Side-chain swaps in a minibinder against an archaeal RidA family protein

The target was a RidA family protein from Archaea, with this sequence: MVDKEIINPGTPVAGPYSPGVKVGNMIFVSGQGPKPGSDDIKDQTRTTFENIKTILDAAGAKMSDIVKVTVYLNDMGDFKKMNRAYQKFFKENGVEDGYPARTTVEVANLPVAIMKLEIDVIAMV

The starting design was a minibinder of 76 residues: GGALWMAKTKEEGLRLLEWVAEHPEDYEKSPNNLEPSKDDVLVDSVSVKLDDKRKMFIYLYRNKKSGLYYLSIQVR

Computed backbone of the complex, before any changes:
Amino acid sequence: MVDKEIINPGTPVAGPYSPGVKVGNMIFVSGQGPKPGSDDIKDQTRTTFENIKTILDAAGAKMSDIVKVTVYLNDMGDFKKMNRAYQKFFKENGVEDGYPARTTVEVANLPVAIMKLEIDVIAMV
Amino acid sequence: GGALWMAKTKEEGLRLLEWVAEHPEDYEKSPNNLEPSKDDVLVDSVSVKLDDKRKMFIYLYRNKKSGLYYLSIQVR
């Protein structure tokens, strides 16, 4: 029997979902978007990962525990700039080699008009 | 999904509040309508007139247990 542990960093949620779910040694992090404060894709990539890291911290996990990333872009033209900020964030968090598996897709819509991306991750501990 | 409006410090939380108040057109169609719990303390709030009939209300809360800050954005 595999029990589901709800991971919440201590803020309410805006819908019928959990910020994170831990099942065994796997942690599923709900799609995160950027914080307000910028319409620049590099800034939005950074603050999206900051939100992901806050949830991982609450689960007792680190960025180096991420095994799968899915990136949902509003515009695939942002791919290179997103990649640069992505690489920078992982490097700043101790990951320069052994990046997680990744999917990147362009989507028709994101939940908030200013969002240029959303990211979900799976981690293992 | 996710915590688009979460901050770790009061200073960051206030910057988020100010940004939304200065750019209401970017958020008016996606209010999160978060309601505080008994563990949440109001830190600051701003209202912004959207048109003759509507206002956006922006609240910065701090959760006493986690120490995290978040914005509630409501349109009324």

The site consisted mostly of target loops. Target P36 lay against binder W5, L16, W19, V20 and Y27, while target I114 met binder D26 and Y27. The target loop from P9 to A14 touched binder residues including M6, L34, L68 and Y70, and a target helix presented E50, K53, T54 and D57. All structures and outcomes here were computed, with each effect judged by comparing predicted interfaces and none measured.

Each candidate carried one swap in the working design, meaning the best binder up to that point.

A3→L, in the binder's opening loop, left predicted affinity about the same. The alanine backbone had hydrogen-bonded to target Q32 and N51, whereas leucine rested against target G33, V112 and M115. Polar contacts were apparently traded for packing of similar worth, and A3 stayed.

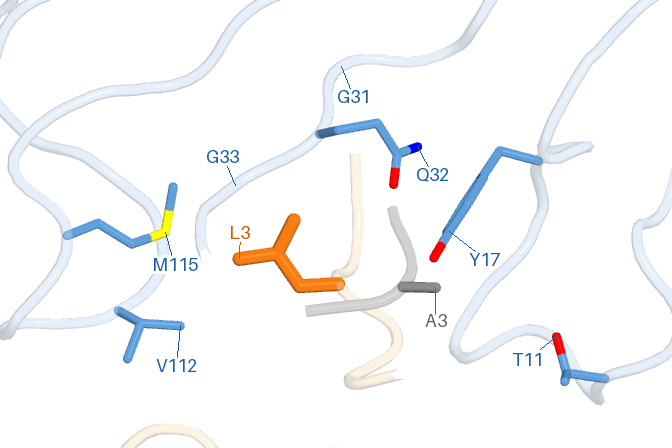
A3→L near target Q32, G33, V112 and M115, with the old side chain gray, the new one orange and target residues blue. The close-ups each come from a single predicted structure, whose polar contacts are dashed; some don't hold up in repeat predictions, and the text doesn't count them.

Y27→V, in a binder loop, decreased predicted affinity sharply. Tyrosine had touched both target P36 and I114, and with valine the binder could not be placed reliably. A short, branched side chain probably could not span these two target loops.

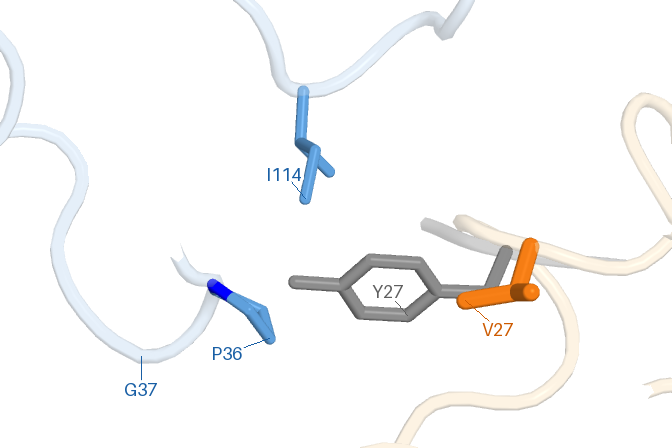
Y27→V beside target P36, G37 and I114.

Y27→I was expected to hurt as well, though less severely. The binding pose was again uncertain, so no new contacts could be trusted. Isoleucine is a little larger than valine but also lacks a ring, which suggested that hydrophobicity alone was not enough. Y27 was retained.

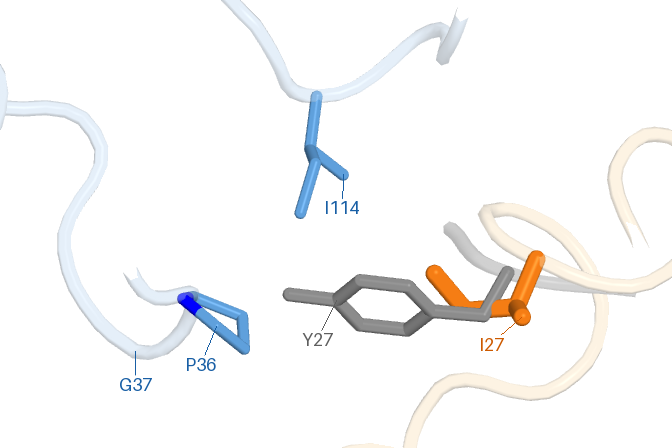
Y27→I beside target P36, G37 and I114.

With E12→Y, in the binder's first helix, predicted affinity decreased greatly. Glutamate had formed a salt bridge with target K35, despite lying near the like-charged target E50. The candidate had no dependable pose, so either the lost charge or the added bulk may have been responsible. It was set aside.

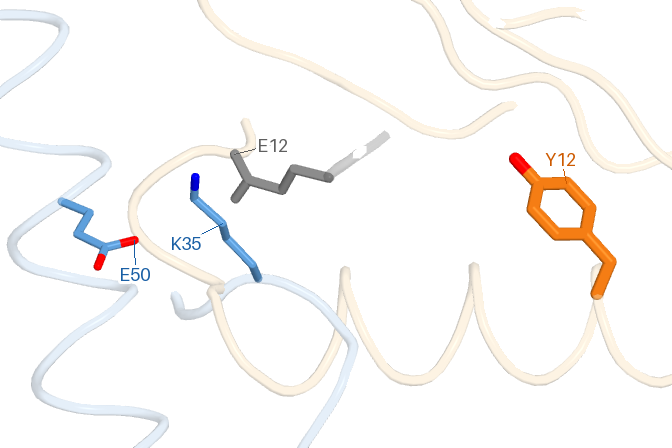
E12→Y laid onto the earlier design's pose, with target K35 and E50.

The loop swap L34→W was expected to hurt and was dropped. Leucine had lain along target P12, V13 and A14. The much larger indole may not have fitted there, although the modelled complex was too uncertain to show this.

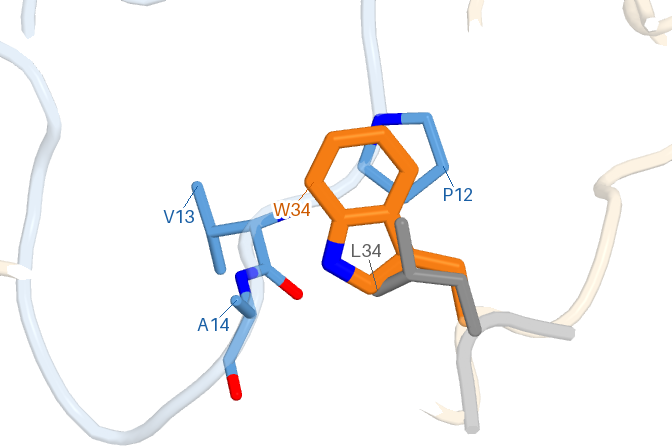
L34→W with target P12, V13 and A14.

D26→Y, also in a binder loop, increased predicted affinity. Both residues touched target I114, but an aromatic ring is plausibly a better partner for isoleucine than a charged carboxylate. Binder W19 also gained contact with target I114, and binder Y27 with target V112, while binder K8 lost its salt bridge to target D57. Y26 entered the working design.

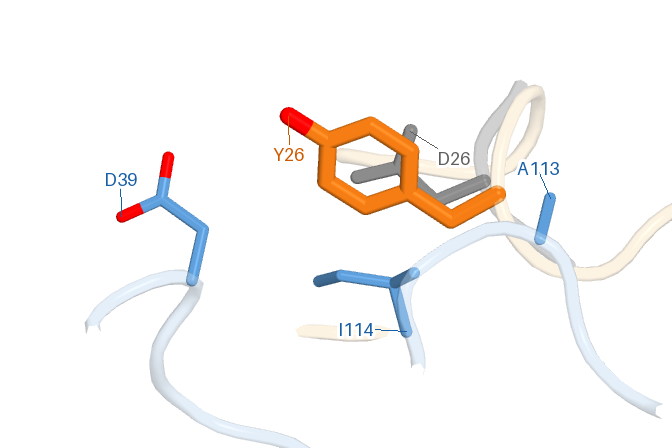
D26→Y near target D39, A113 and I114.

On the binder's first strand, W5→Y was expected to help and was carried forward. Tyrosine leaned on target P36 just as tryptophan had, so the contacts did not explain the gain. The smaller ring may have sat more easily among the side chains surrounding that proline.

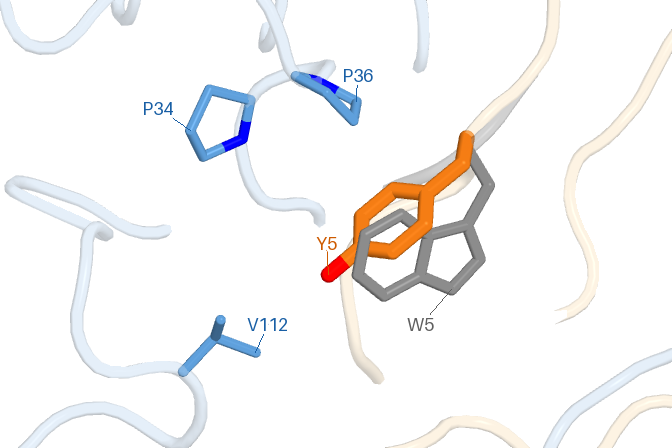
W5→Y with target P34, P36 and V112.

The loop swap S30→L decreased predicted affinity. Serine had touched target V112, and leucine met target P111 instead. Elsewhere, binder L34 lost target V13, while binder G2 gained a backbone hydrogen bond to target Y17 and binder N63 came against target G10. The extra bulk may have nudged the binder into a poorer fit, and serine was kept.

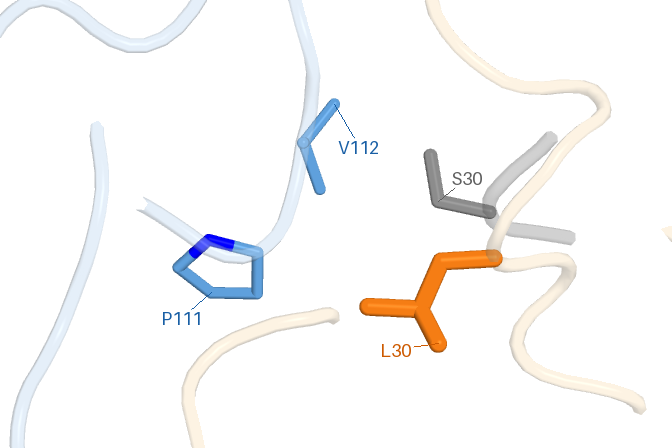
S30→L beside target P111 and V112.

With L16→M, in the first helix, predicted affinity increased. Leucine had reached only target P36, whereas methionine also covered target K35. Binder E12 now packed against that lysine too, and binder K8 regained its salt bridge to target D57, though close to the positive target K53. A long, flexible side chain probably suited the nonpolar stem of the lysine. The working design took on M16.

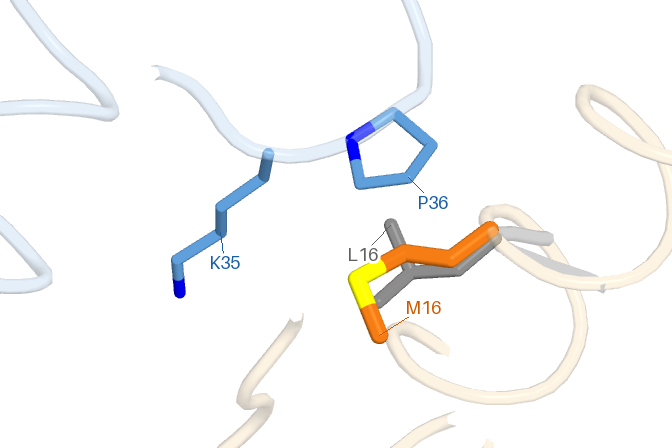
L16→M with target K35 and P36.

W19→Y, further along that helix, made little difference to predicted affinity. Either ring covered target P36, G37, S38 and I114, suggesting that tyrosine offered enough flat surface for this stretch. W19 remained.

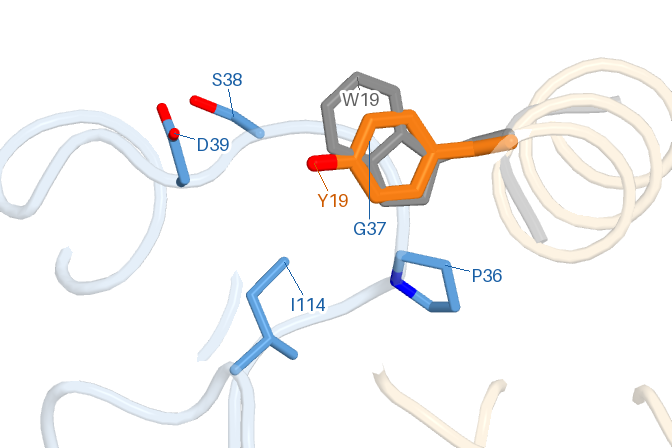
W19→Y over target P36, G37, S38 and I114.

Y70→W, on the fourth strand, was expected neither to help nor to hurt. Both side chains rested on target T11 and P12, while binder M6 exchanged a contact with target P9 for one with target I55. The larger ring found no new partner, and Y70 stayed.

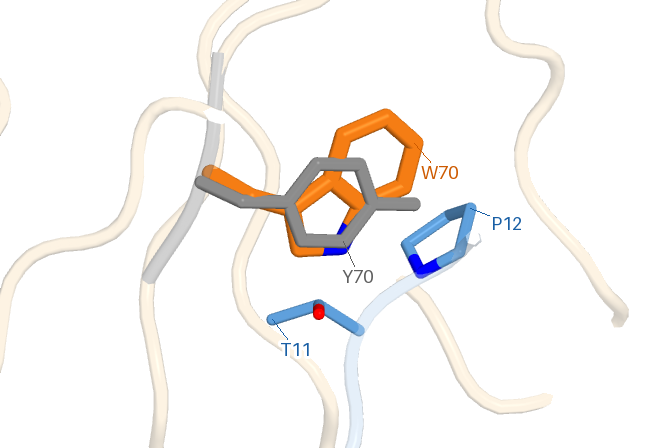
Y70→W against target T11 and P12.

L4→V, in the opening loop, increased predicted affinity. In the starting model leucine had packed against target G33, P34, V112 and M115, but in the working design it only grazed target T11 and N51. Valine settled against target T11, although binder M6 lost target P9. The compact side chain seemed better matched to these surroundings, and V4 was adopted.

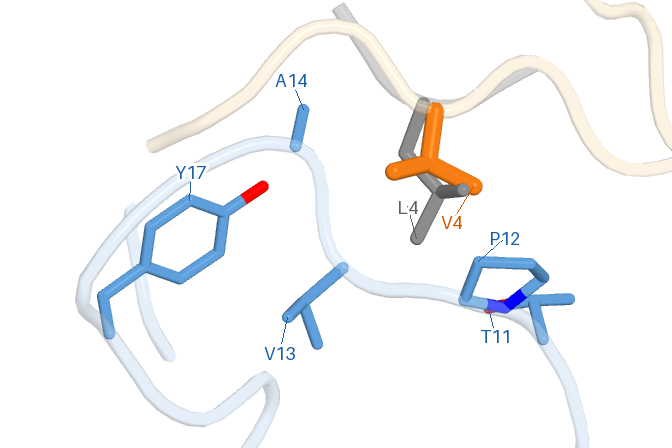
L4→V near target T11, P12, A14 and Y17.

Y27→F left predicted affinity essentially level. Phenylalanine preserved the loop's contacts with target P36, V112 and I114, and binder W19 gained a hydrogen bond to the backbone of target G37. Taken with the valine and isoleucine candidates, this implied that the ring mattered and the hydroxyl was dispensable. The working design kept tyrosine.

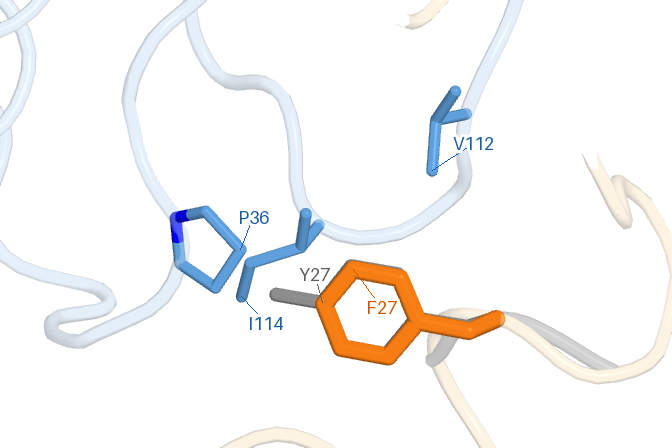
Y27→F among target P36, V112 and I114.

W19→Y was tried again, now alongside V4, and predicted affinity again held steady. Tyrosine reproduced the contacts of tryptophan with target P36 through S38 and I114, so the two rings still appeared interchangeable. The swap was not taken up.

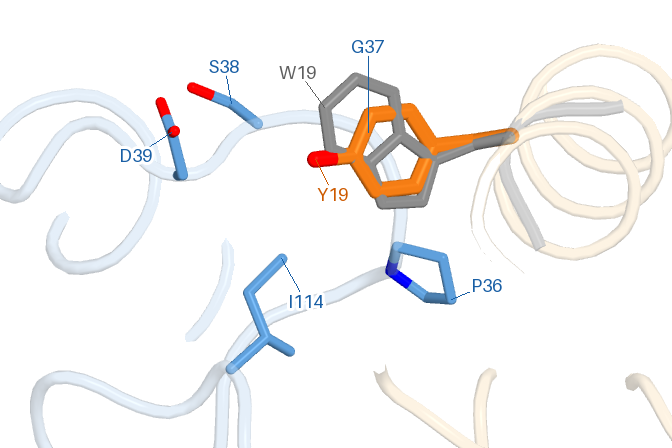
W19→Y in the design carrying V4, with target P36 through D39 and I114.

N63→Y, on the third strand, was expected to hurt. By this stage asparagine only brushed target G10, and tyrosine made fuller contact with it. Binder V4 gained target A14, binder M6 gained target P9, and binder S66 hydrogen-bonded to the target G10 backbone, but binder L68 lost target T54. Closer contact with the target loop may have come at the expense of the helix. N63 was retained.

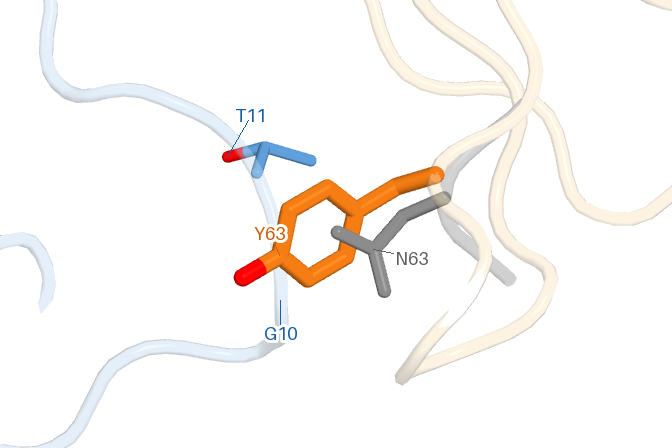
N63→Y beside target G10 and T11.

The loop swap N32→E decreased predicted affinity and was discarded. Both residues made only glancing contact with target A14, so the contacts left the result unexplained. The new charge or an altered loop shape could have contributed.

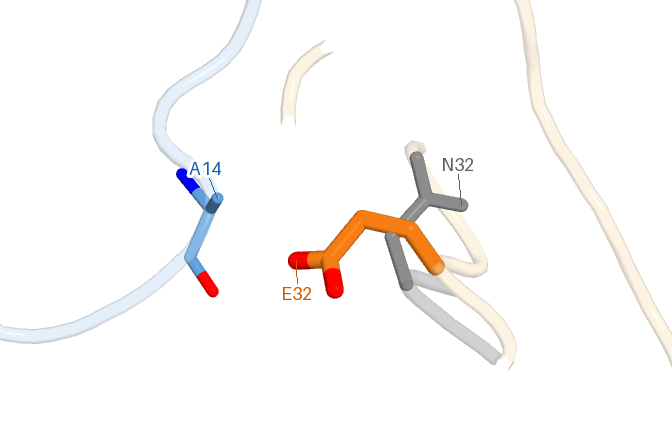
N32→E near target A14.

K8→H, in the loop after the first strand, brought no clear change in predicted affinity. Lysine had touched target T54 and paired with target D57, but sat near the like charge of target K53. Histidine gave up both charge interactions, kept the T54 contact and added a hydrogen bond to it. Gains and losses seemed to cancel, and K8 stayed.

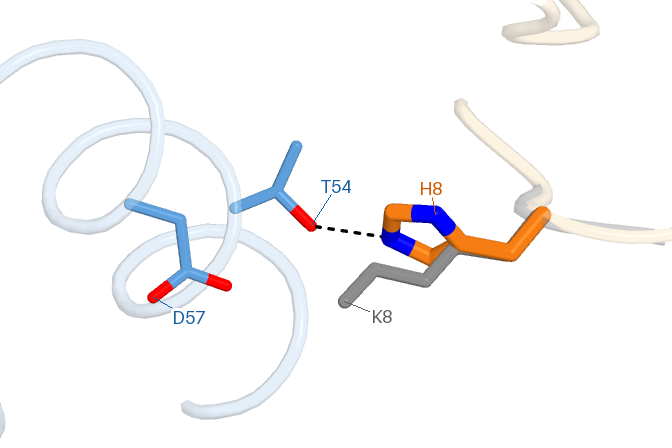
K8→H with target T54 and D57.

M16→Y, in the first helix, was expected to hurt. Tyrosine still touched target K35 and P36, but binder E12 no longer packed against that lysine, and binder K8 lost both its salt bridge to target D57 and its closeness to target K53. These were the interactions that had arrived with methionine, so a rigid ring probably disturbed an arrangement that the flexible chain allowed. M16 was kept.

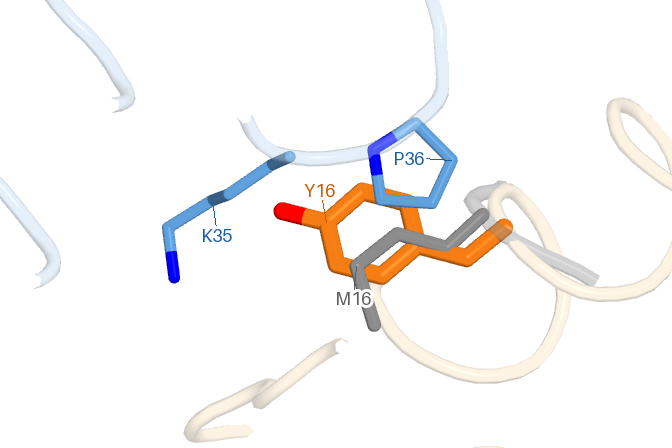
M16→Y against target K35 and P36.

The best design overall combined L4→V, W5→Y, L16→M and D26→Y: GGAVYMAKTKEEGLRMLEWVAEHPEYYEKSPNNLEPSKDDVLVDSVSVKLDDKRKMFIYLYRNKKSGLYYLSIQVR

Its predicted affinity was far higher than that of the starting design, and its interface was modelled with confidence.

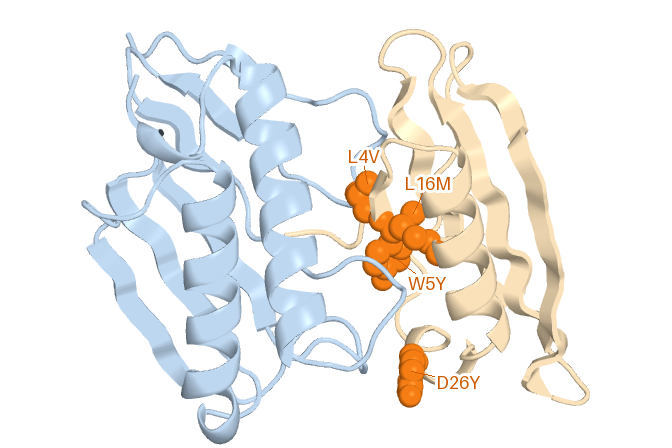
The whole final complex, with the target pale blue, the binder pale orange and the side chains that differ from the start as orange spheres.

Overall, the predictions favored a binder that surrounded target P36 and I114 with aromatic and nonpolar side chains. On the binder, that meant tyrosine at positions 5 and 26, tryptophan or tyrosine at 19, and tyrosine or phenylalanine at 27. Target K35 was best served by flexible methionine at binder position 16 and glutamate at 12, and target T11 by compact valine at 4. Backbone hydrogen bonds from binder G1, G2 and M6, along with packing by binder M6, V20, L34, L68 and a ring at 70, filled out the interface.

The predictions disfavored branched aliphatic residues at binder position 27 and tyrosine at 12, with valine at 27 and that tyrosine costing the most. They also went against glutamate at 32 and added bulk in the form of tyrosine at 16 or 63, leucine at 30 and tryptophan at 34. Of the places where a ring was newly introduced, it was expected to help only at 26, where it replaced a charge facing the nonpolar target I114.